# Replacements in an antibody Fv modelled against FMN reductase

The target was FMN reductase (NADPH) from Betaproteobacteria.

Target sequence: MSNRIAIIAGSPSEGSRSAALAGHAAERLAARGIATRTVHVRRLPAEELLQARSGIGTSEALRTIAESAAVVIATPVYKASFSGLLKVFLDLLPIDGLRGKAVLPLATGASPGHMLALDYGLRPVLAALGAYPVLPSVYGLDSQLTNPAEGRLVIEPVLELRLLEGVDRLAEAVRKSAPVQHTLHEATLT

Starting Fv, with heavy and light chains each numbered sequentially: VH: EVQLVQSGAEVKKPGESLRISCKGSGYSFTSGAIEWVRQMPGKGLEWMGDIITSFGVITYSPSFQGHVTISADKSISTAYLQWSSLKASDTAMYYCARELGLSRRVFAYWGQGTLVTVSS VL: DIVMTQTPLSLPVTPGEPASISCKSSQSLLDSDDGTNMVTWYLQKPGQSPQLLIYWASKRASGVPDRFSGSGSGTDFTLKISRVEAEDVGVYYCQNSLNIRVTFGQGTKLEIK

A model of the two together, with the target as the first chain:
Amino acid sequence: MSNRIAIIAGSPSEGSRSAALAGHAAERLAARGIATRTVHVRRLPAEELLQARSGIGTSEALRTIAESAAVVIATPVYKASFSGLLKVFLDLLPIDGLRGKAVLPLATGASPGHMLALDYGLRPVLAALGAYPVLPSVYGLDSQLTNPAEGRLVIEPVLELRLLEGVDRLAEAVRKSAPVQHTLHEATLT
Amino acid sequence: EVQLVQSGAEVKKPGESLRISCKGSGYSFTSGAIEWVRQMPGKGLEWMGDIITSFGVITYSPSFQGHVTISADKSISTAYLQWSSLKASDTAMYYCARELGLSRRVFAYWGQGTLVTVSS
Amino acid sequence: DIVMTQTPLSLPVTPGEPASISCKSSQSLLDSDDGTNMVTWYLQKPGQSPQLLIYWASKRASGVPDRFSGSGSGTDFTLKISRVEAEDVGVYYCQNSLNIRVTFGQGTKLEIK
Repeated sequence: MSNRIAIIAGSPSEGSRSAALAGHAAERLAARGIATRTVHVRRLPAEELLQARSGIGTSEALRTIAESAAVVIATPVYKASFSGLLKVFLDLLPIDGLRGKAVLPLATGASPGHMLALDYGLRPVLAALGAYPVLPSVYGLDSQLTNPAEGRLVIEPVLELRLLEGVDRLAEAVRKSAPVQHTLHEATLT
Repeated sequence: EVQLVQSGAEVKKPGESLRISCKGSGYSFTSGAIEWVRQMPGKGLEWMGDIITSFGVITYSPSFQGHVTISADKSISTAYLQWSSLKASDTAMYYCARELGLSRRVFAYWGQGTLVTVSS
Repeated sequence: DIVMTQTPLSLPVTPGEPASISCKSSQSLLDSDDGTNMVTWYLQKPGQSPQLLIYWASKRASGVPDRFSGSGSGTDFTLKISRVEAEDVGVYYCQNSLNIRVTFGQGTKLEIK
């Protein structure tokens, strides 16, 4: 596996549409040879999250973010913004915790009118964490996503094309940031 | 090439403080964690804890929580292991180590070790 | 924490003969995400720092001779040396690589008879 991309699943719900959209993104990244690892924020210890205090239960999640070249952030739209659960997790990161990392925001919600309001809420938080670049968000309407209990995720073609474009940009960002350890190693052998 | 160079051997008395160091070179110091491993005389390896250098997130083994302090200074690519009050039982060899690329918990690079002797 | 148990603890070997070291974990070391068995083997030669030999149960680290091999799955793992050489003397450790909190086996001291 080459470089790793972390996925932050910020929905409090099992089987959420935003997590399903992120899962589809992960499948496309894997097809391009890019490993992913998902942090399911809802599975992290609530006491550590609510006290903004990392411990053994959140240490692996924080290590996953620290070691990743890029991040996919998936969230439902709640109250015209990203989820509170996602914010609680982001609060565990140090002030520059996303420095040098490309971010692809993915969100789902009921109304087309929430896309701009979502970006207005989330992008300042990502900027404060040092994220760059923050790619164009992929926003899915609930009506564009069918996540049947035993079926394949069904994505409206227009949304899927936007997702694939976002994934391609993210994969390119990871490729550009790849370490040059082979060059350094070869130089020391001559 | 990845190198971890540790500070020199120390001879101390019980109750004294001590900080030993591990300087990394040949890689991006903030791209992972620095691990600390103790080896008591004639004994096996014991993982003490680590620091994710970019985040400053520290994880301790339960046996070492509260007994040592792990820290790092990113500006000089150096991690530290520190005691506020040494005990004779702290006499040991201390290694720092680093993982192999993205191979989680696989320690491919080791410092030369720092021998700490604590005796009255 | 996952307990790693090595046998034997002392292993005298005649040069040129095979050697085998067992490592058992108290819990499965199978990473459910990618199916990898997360066990690592080190050699600490006399007076030296540990050096990586095998990771992911069976993958040799760069520069490790092919006489070293690892195998096993779940909770049972084995390190084999097909023909022991004098330079193989030292203490071999297995390690849990599954959990963030790392644990080592007790070590197996390999000696030349």

All structures and binding effects described here were computed predictions, not laboratory measurements.

## Round 1

When light R101->P was introduced into the starting design, the first template, the predicted verdict was a large improvement in binding. This CDR-L3 arginine had rested against target I56, which proline only grazed. The Fv shifted: heavy E35 formed a salt bridge with target R63, and heavy I52 and L102 met target L62 and R4, respectively. Heavy R104 lost its bridge to target E60, and light I100 left target S59. Removing a long cation and stiffening the loop may have allowed better seating. This variant became the template.

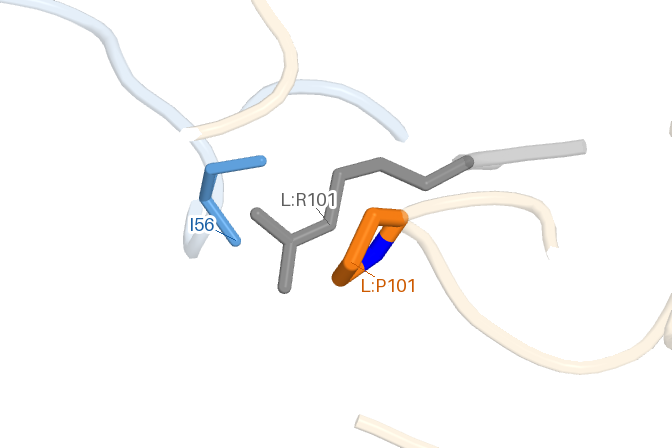
Light R101->P beside target I56, with the old side chain in gray, the new one in orange and the target in blue. Only one of the repeated predictions is pictured each time, with dashes for its possible hydrogen bonds; the text goes by what most predictions agree on, which may be fewer bonds.

## Round 2

With heavy L102->D, heavy R105->F and light K59->N, predicted binding went down sharply. In CDR-H3, D102 exchanged leucine's packing against target R4 for a salt bridge. Heavy F105 lay against target E60 and R63, removing a like-charge approach to R63 but also the bridge to E60. Light position 59 made no lasting contact in either form. The pose moved, and the new ion pair apparently did not compensate for what was lost. The template was kept.

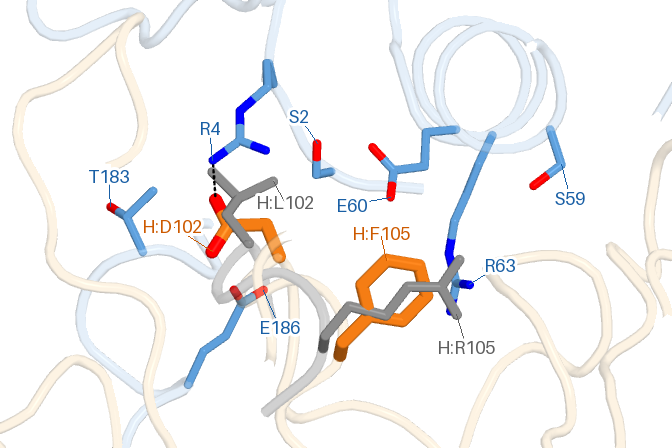
Heavy L102->D and R105->F, with target residues including R4, E60 and R63.

## Round 3

Once heavy L102->D and R105->F were in the sequence without the light-chain replacement, predicted affinity was again much lower. In the shifted complex, heavy D102 met target S2 instead of R4, while heavy F105 lay against target R63 with the bridge to target E60 gone. The pair was therefore sufficient for a large loss, although their separate shares remained unknown. Neither was retained.

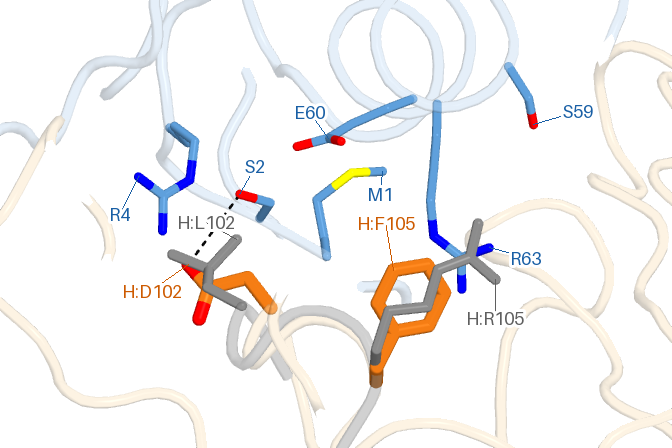
Heavy L102->D and R105->F, with target residues including S2, R4, E60 and R63.

## Round 4

Heavy G32->R with heavy F55->W: a better binder in the prediction. In CDR-H2, tryptophan covered the same largely nonpolar patch as phenylalanine, comprising target L62, I65, A66, L93, P94 and G97. Position 32 in CDR-H1 only brushed target E67 before and after, but neighbouring heavy A33 gained a backbone hydrogen bond to that glutamate. Either fuller coverage by the larger ring or the new bond could have contributed. Both replacements entered the template.

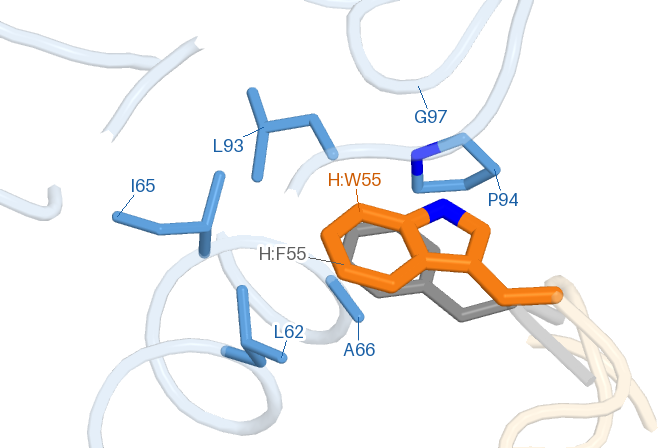
Heavy F55->W among target L62, I65, A66, L93, P94 and G97.

## Round 5

For heavy V57->L, predicted affinity was essentially flat. This CDR-H2 valine had only skimmed target S54, whereas the longer leucine reached target L62. As the pose adjusted, however, heavy I52 lost that same residue, and heavy T59 lost its hydrogen bond to target S59. The gain and losses seemed to cancel, and the template stayed as it was.

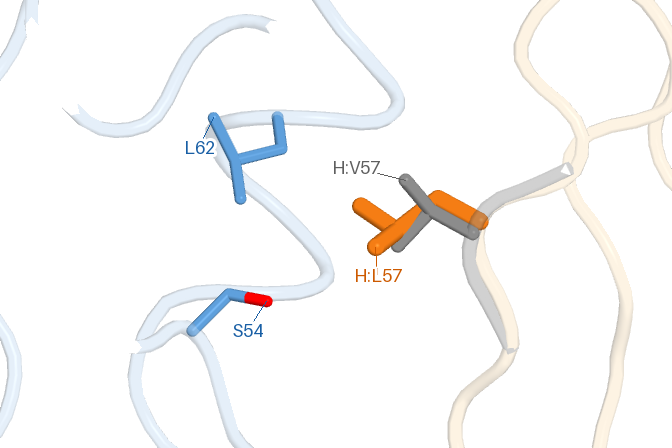
Heavy V57->L with target S54 and L62.

## Round 6

Heavy Y109->S, light D31->Q and light I100->W were predicted to make the Fv a looser binder than the template. Light W100 preserved isoleucine's contact with target I56, reached target R63 and hydrogen-bonded to target E60. However, neutral Q31 in CDR-L1 gave up the salt bridge to target R37, as did light D34 in the altered pose. Heavy position 109 had no persistent contact either way. Weaker charge pairing may have outweighed the tryptophan's additions, and the set was dropped.

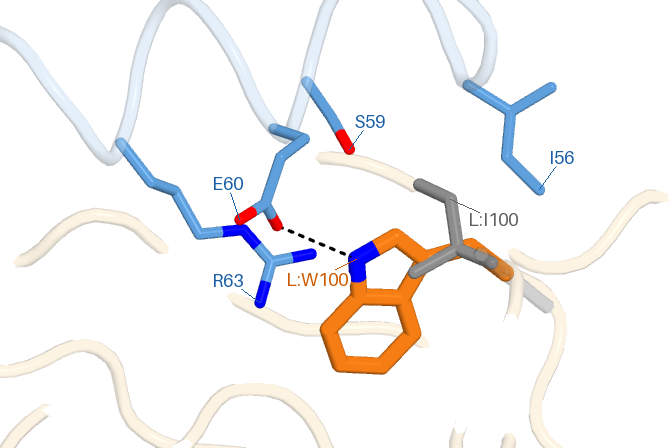
Light I100->W with target I56, S59, E60 and R63.

## Round 7

When light S62->T and P101->F were introduced, the computed verdict was a severe impairment of binding. Position 62 in CDR-L2 engaged the target in neither form. Light F101 made fuller contact with target I56 than proline had, but the Fv moved, separating light I100 from that residue and heavy I52 from target L62. As with the original arginine, a large side chain here may have hindered seating. The template was unchanged.

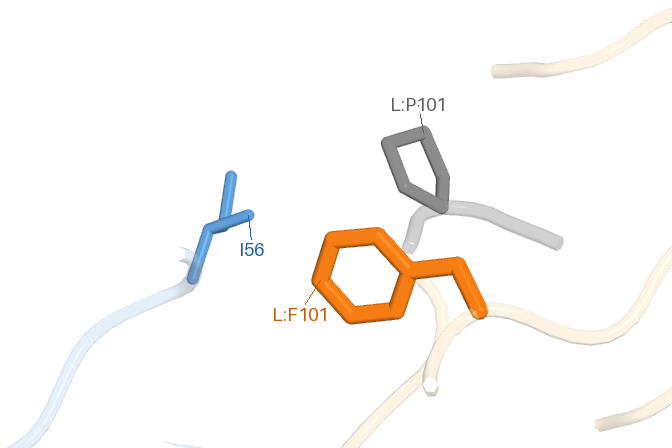
Light P101->F beside target I56.

## Round 8

With heavy G26->F, Y27->L and R98->K, modelled binding fell steeply. None of these positions held a stable target contact before or after, so the effect appeared indirect. Such residues commonly support the shapes of CDR-H1 and CDR-H3. Consistent with disturbed loops, the pose changed, heavy A33 lost its hydrogen bond to target E67, and heavy I52 and L102 parted from target L62 and R4. The replacements were discarded.

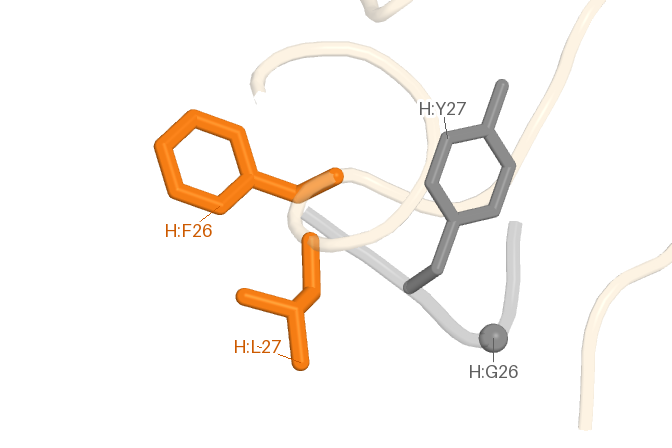
Heavy G26->F and Y27->L, with the old binder overlaid on the new pose and no target residue near enough to draw.

## Round 9

Once heavy S31->D, L100->M and R104->T were in place, expected affinity was lower. Heavy position 31 still only brushed target E67, and M100 lost leucine's marginal contact with target T188. Heavy T104 removed a positive charge near target R37 and grazed target R63. Any electrostatic relief may have been outweighed by a pose shift that broke the bridges from heavy E99 to target R63 and light D34 to target R37, and took heavy L102 off target R4. The template was retained.

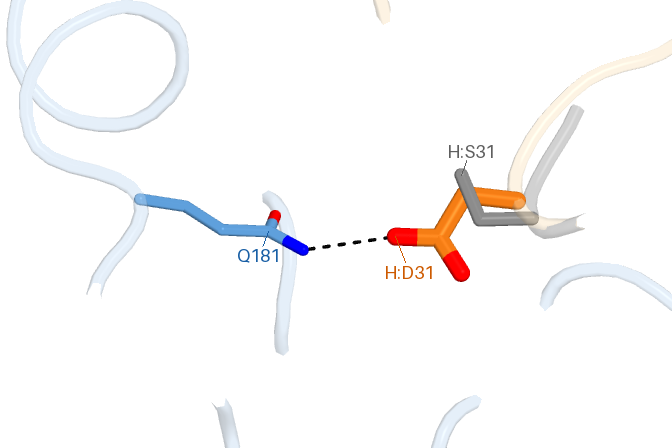
Heavy S31->D with target Q181.

## Round 10

Heavy G26->S with light D33->W: a much worse binder, as modelled. Light position 33 traded a salt bridge with target R43 for packing against target T36 and R37, while heavy position 26 remained unengaged. The rearranged complex gained bridges from heavy R104 to target E67 and light D34 to target R4, but lost the same heavy A33, I52 and L102 contacts as in round 8. An acid may suit this basic patch better, although losing the glycine could also have mattered. Neither replacement was kept.

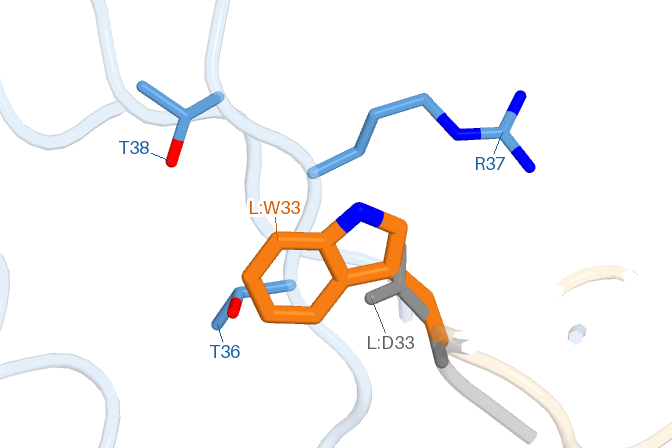
Light D33->W with target T36, R37 and T38, the old binder overlaid on the new pose.

## Round 11

For heavy L102->F, light L98->V and light I100->L, predicted affinity was up. Heavy F102 preserved leucine's contact with target R4 and extended to target S2 and E67, plausibly because a flat ring offers a broad face to neighbouring side chains. In CDR-L3, L100 met target I56 as isoleucine had, and position 98 made no lasting contact in either form. Phenylalanine offered the most visible explanation but was not tested alone. All three joined the template.

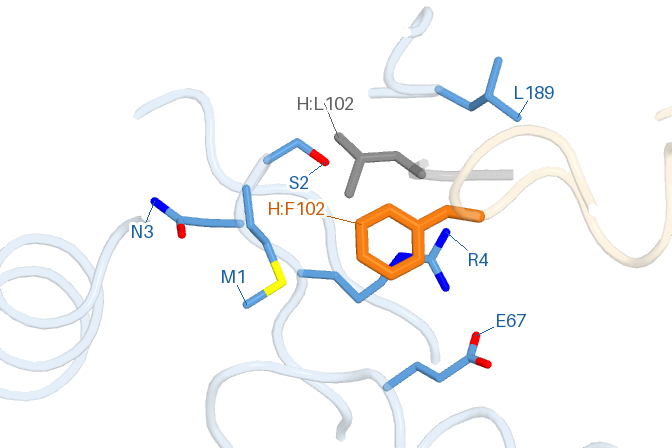
Heavy L102->F, with target residues including S2, R4 and E67.

## Round 12

Heavy E99->D and light D34->E were predicted to leave binding neither appreciably tighter nor looser. Shortening the CDR-H3 acid removed its salt bridge to target R63, but also its close approach to negatively charged target E67, and these effects may have balanced. Light E34 maintained aspartate's bridge to target R37. The template was left unchanged.

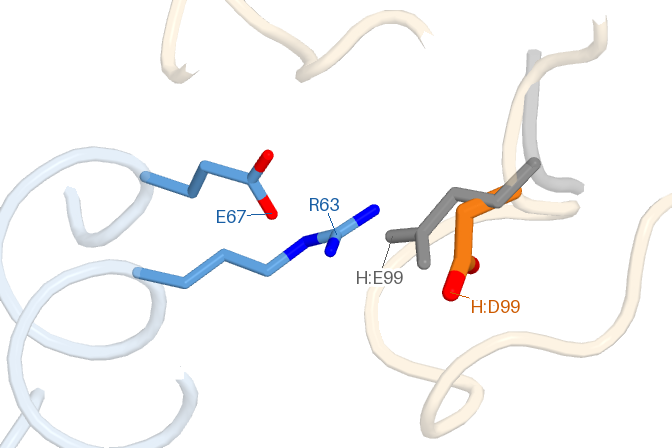
Heavy E99->D with target R63 and E67.

## Round 13

When heavy S54->E, W55->L and R98->K were introduced, the prediction was a large impairment of binding. Heavy E54 replaced a glancing contact with target A66 by a salt bridge to target R99. The smaller heavy L55, however, no longer reached target L62, I65 or L93, and lacked the hydrogen bond that tryptophan by now made to the backbone of target G97. Heavy K98 lost the template's bridge to target E186, and heavy A33 disengaged from target R63 and E67. Uncovering the nonpolar patch probably contributed, and the set was rejected.

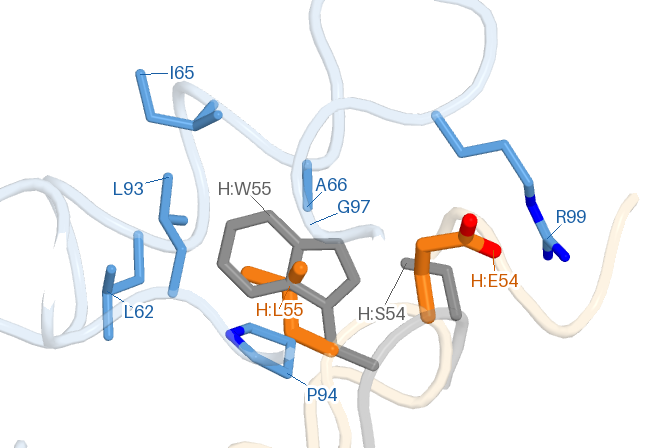
Heavy W55->L and S54->E with target L62, I65, A66, L93, P94, G97 and R99.

## Round 14

With heavy R98->H and F102->E, computed binding went down. Heavy E102 stayed against target R4 and added a salt bridge to it, a hydrogen bond to target S2 and a backbone hydrogen bond to target R37, but left target E67. Heavy H98 did not maintain the bridge to target E186, and light D31 lost its bridge to target R37. As in round 2, pairing an acid with target R4 did not rescue the combination. The template was kept.

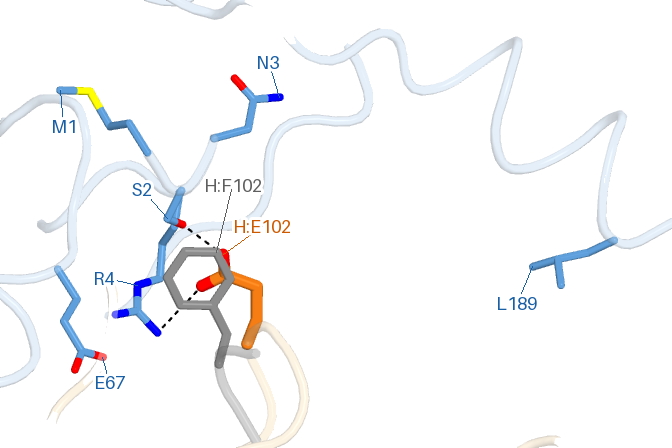
Heavy F102->E, with target residues including S2, R4 and E67.

## Round 15

Once heavy G26->S and light D31->T were in the sequence, modelled affinity was lower. Threonine could not sustain aspartate's salt bridge to target R37, serine lost glycine's faint contact with target L184, and heavy A33 came away from target R63. Reduced negative charge in CDR-L1 or restricted backbone freedom in CDR-H1 could have been responsible. Neither replacement was carried forward.

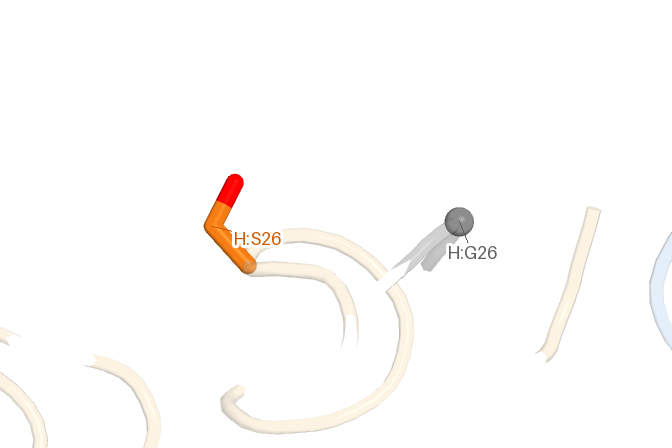
Heavy G26->S, with the old binder overlaid on the new pose and no target residue near enough to draw.

## Round 16

Light D31->E was predicted to leave the Fv about as tight a binder as the template. Glutamate only grazed target R37, where aspartate had formed a salt bridge. That bridge thus appeared dispensable when the negative charge remained, perhaps because light D33 and D34 still engaged the same arginine. The replacement was not adopted.

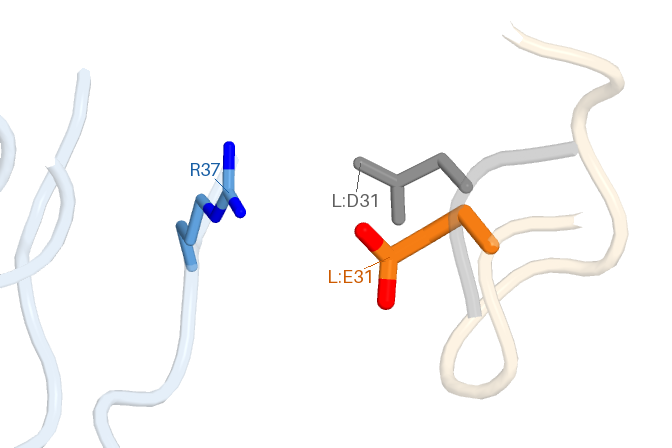
Light D31->E beside target R37.

## Final design and target preferences

The best design came from round 11 and was predicted to bind far better than the start, with a confidently modelled interface. It carried heavy G32->R, F55->W and L102->F, and light L98->V, I100->L and R101->P.

Final sequence: VH: EVQLVQSGAEVKKPGESLRISCKGSGYSFTSRAIEWVRQMPGKGLEWMGDIITSWGVITYSPSFQGHVTISADKSISTAYLQWSSLKASDTAMYYCARELGFSRRVFAYWGQGTLVTVSS VL: DIVMTQTPLSLPVTPGEPASISCKSSQSLLDSDDGTNMVTWYLQKPGQSPQLLIYWASKRASGVPDRFSGSGSGTDFTLKISRVEAEDVGVYYCQNSVNLPVTFGQGTKLEIK

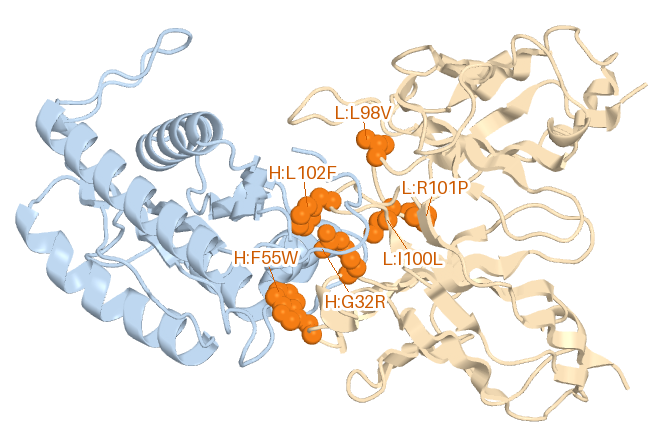
The final complex, with the target in pale blue, the binder in pale orange and side chains differing from the start as orange spheres.

The predictions favored aromatic packing supported by complementary charges. The best design placed tryptophan at heavy 55 over the patch around target L62 and P94, and phenylalanine at heavy 102 against target R4, although both arrived with other replacements. Beside target I56, an aliphatic residue at light 100 and compact proline at light 101 were favored, the proline being the only gain isolated to one replacement. Acids at heavy 35, 50 and 99 surrounded target R63, and those at light 31, 33 and 34 faced the basic patch of target R37 and R43. Heavy R98 and R105 paired with target E186 and E60, respectively.

Exchanges between aspartate and glutamate were tolerated where tried. The predictions disfavored combinations that neutralized CDR-L1 acids, enlarged light 101, shrank heavy 55, put an acid at heavy 102, or replaced heavy G26, R98 or R105. Overall, they favored extending contacts while keeping heavy A33 on target E67 and heavy I52 on target L62.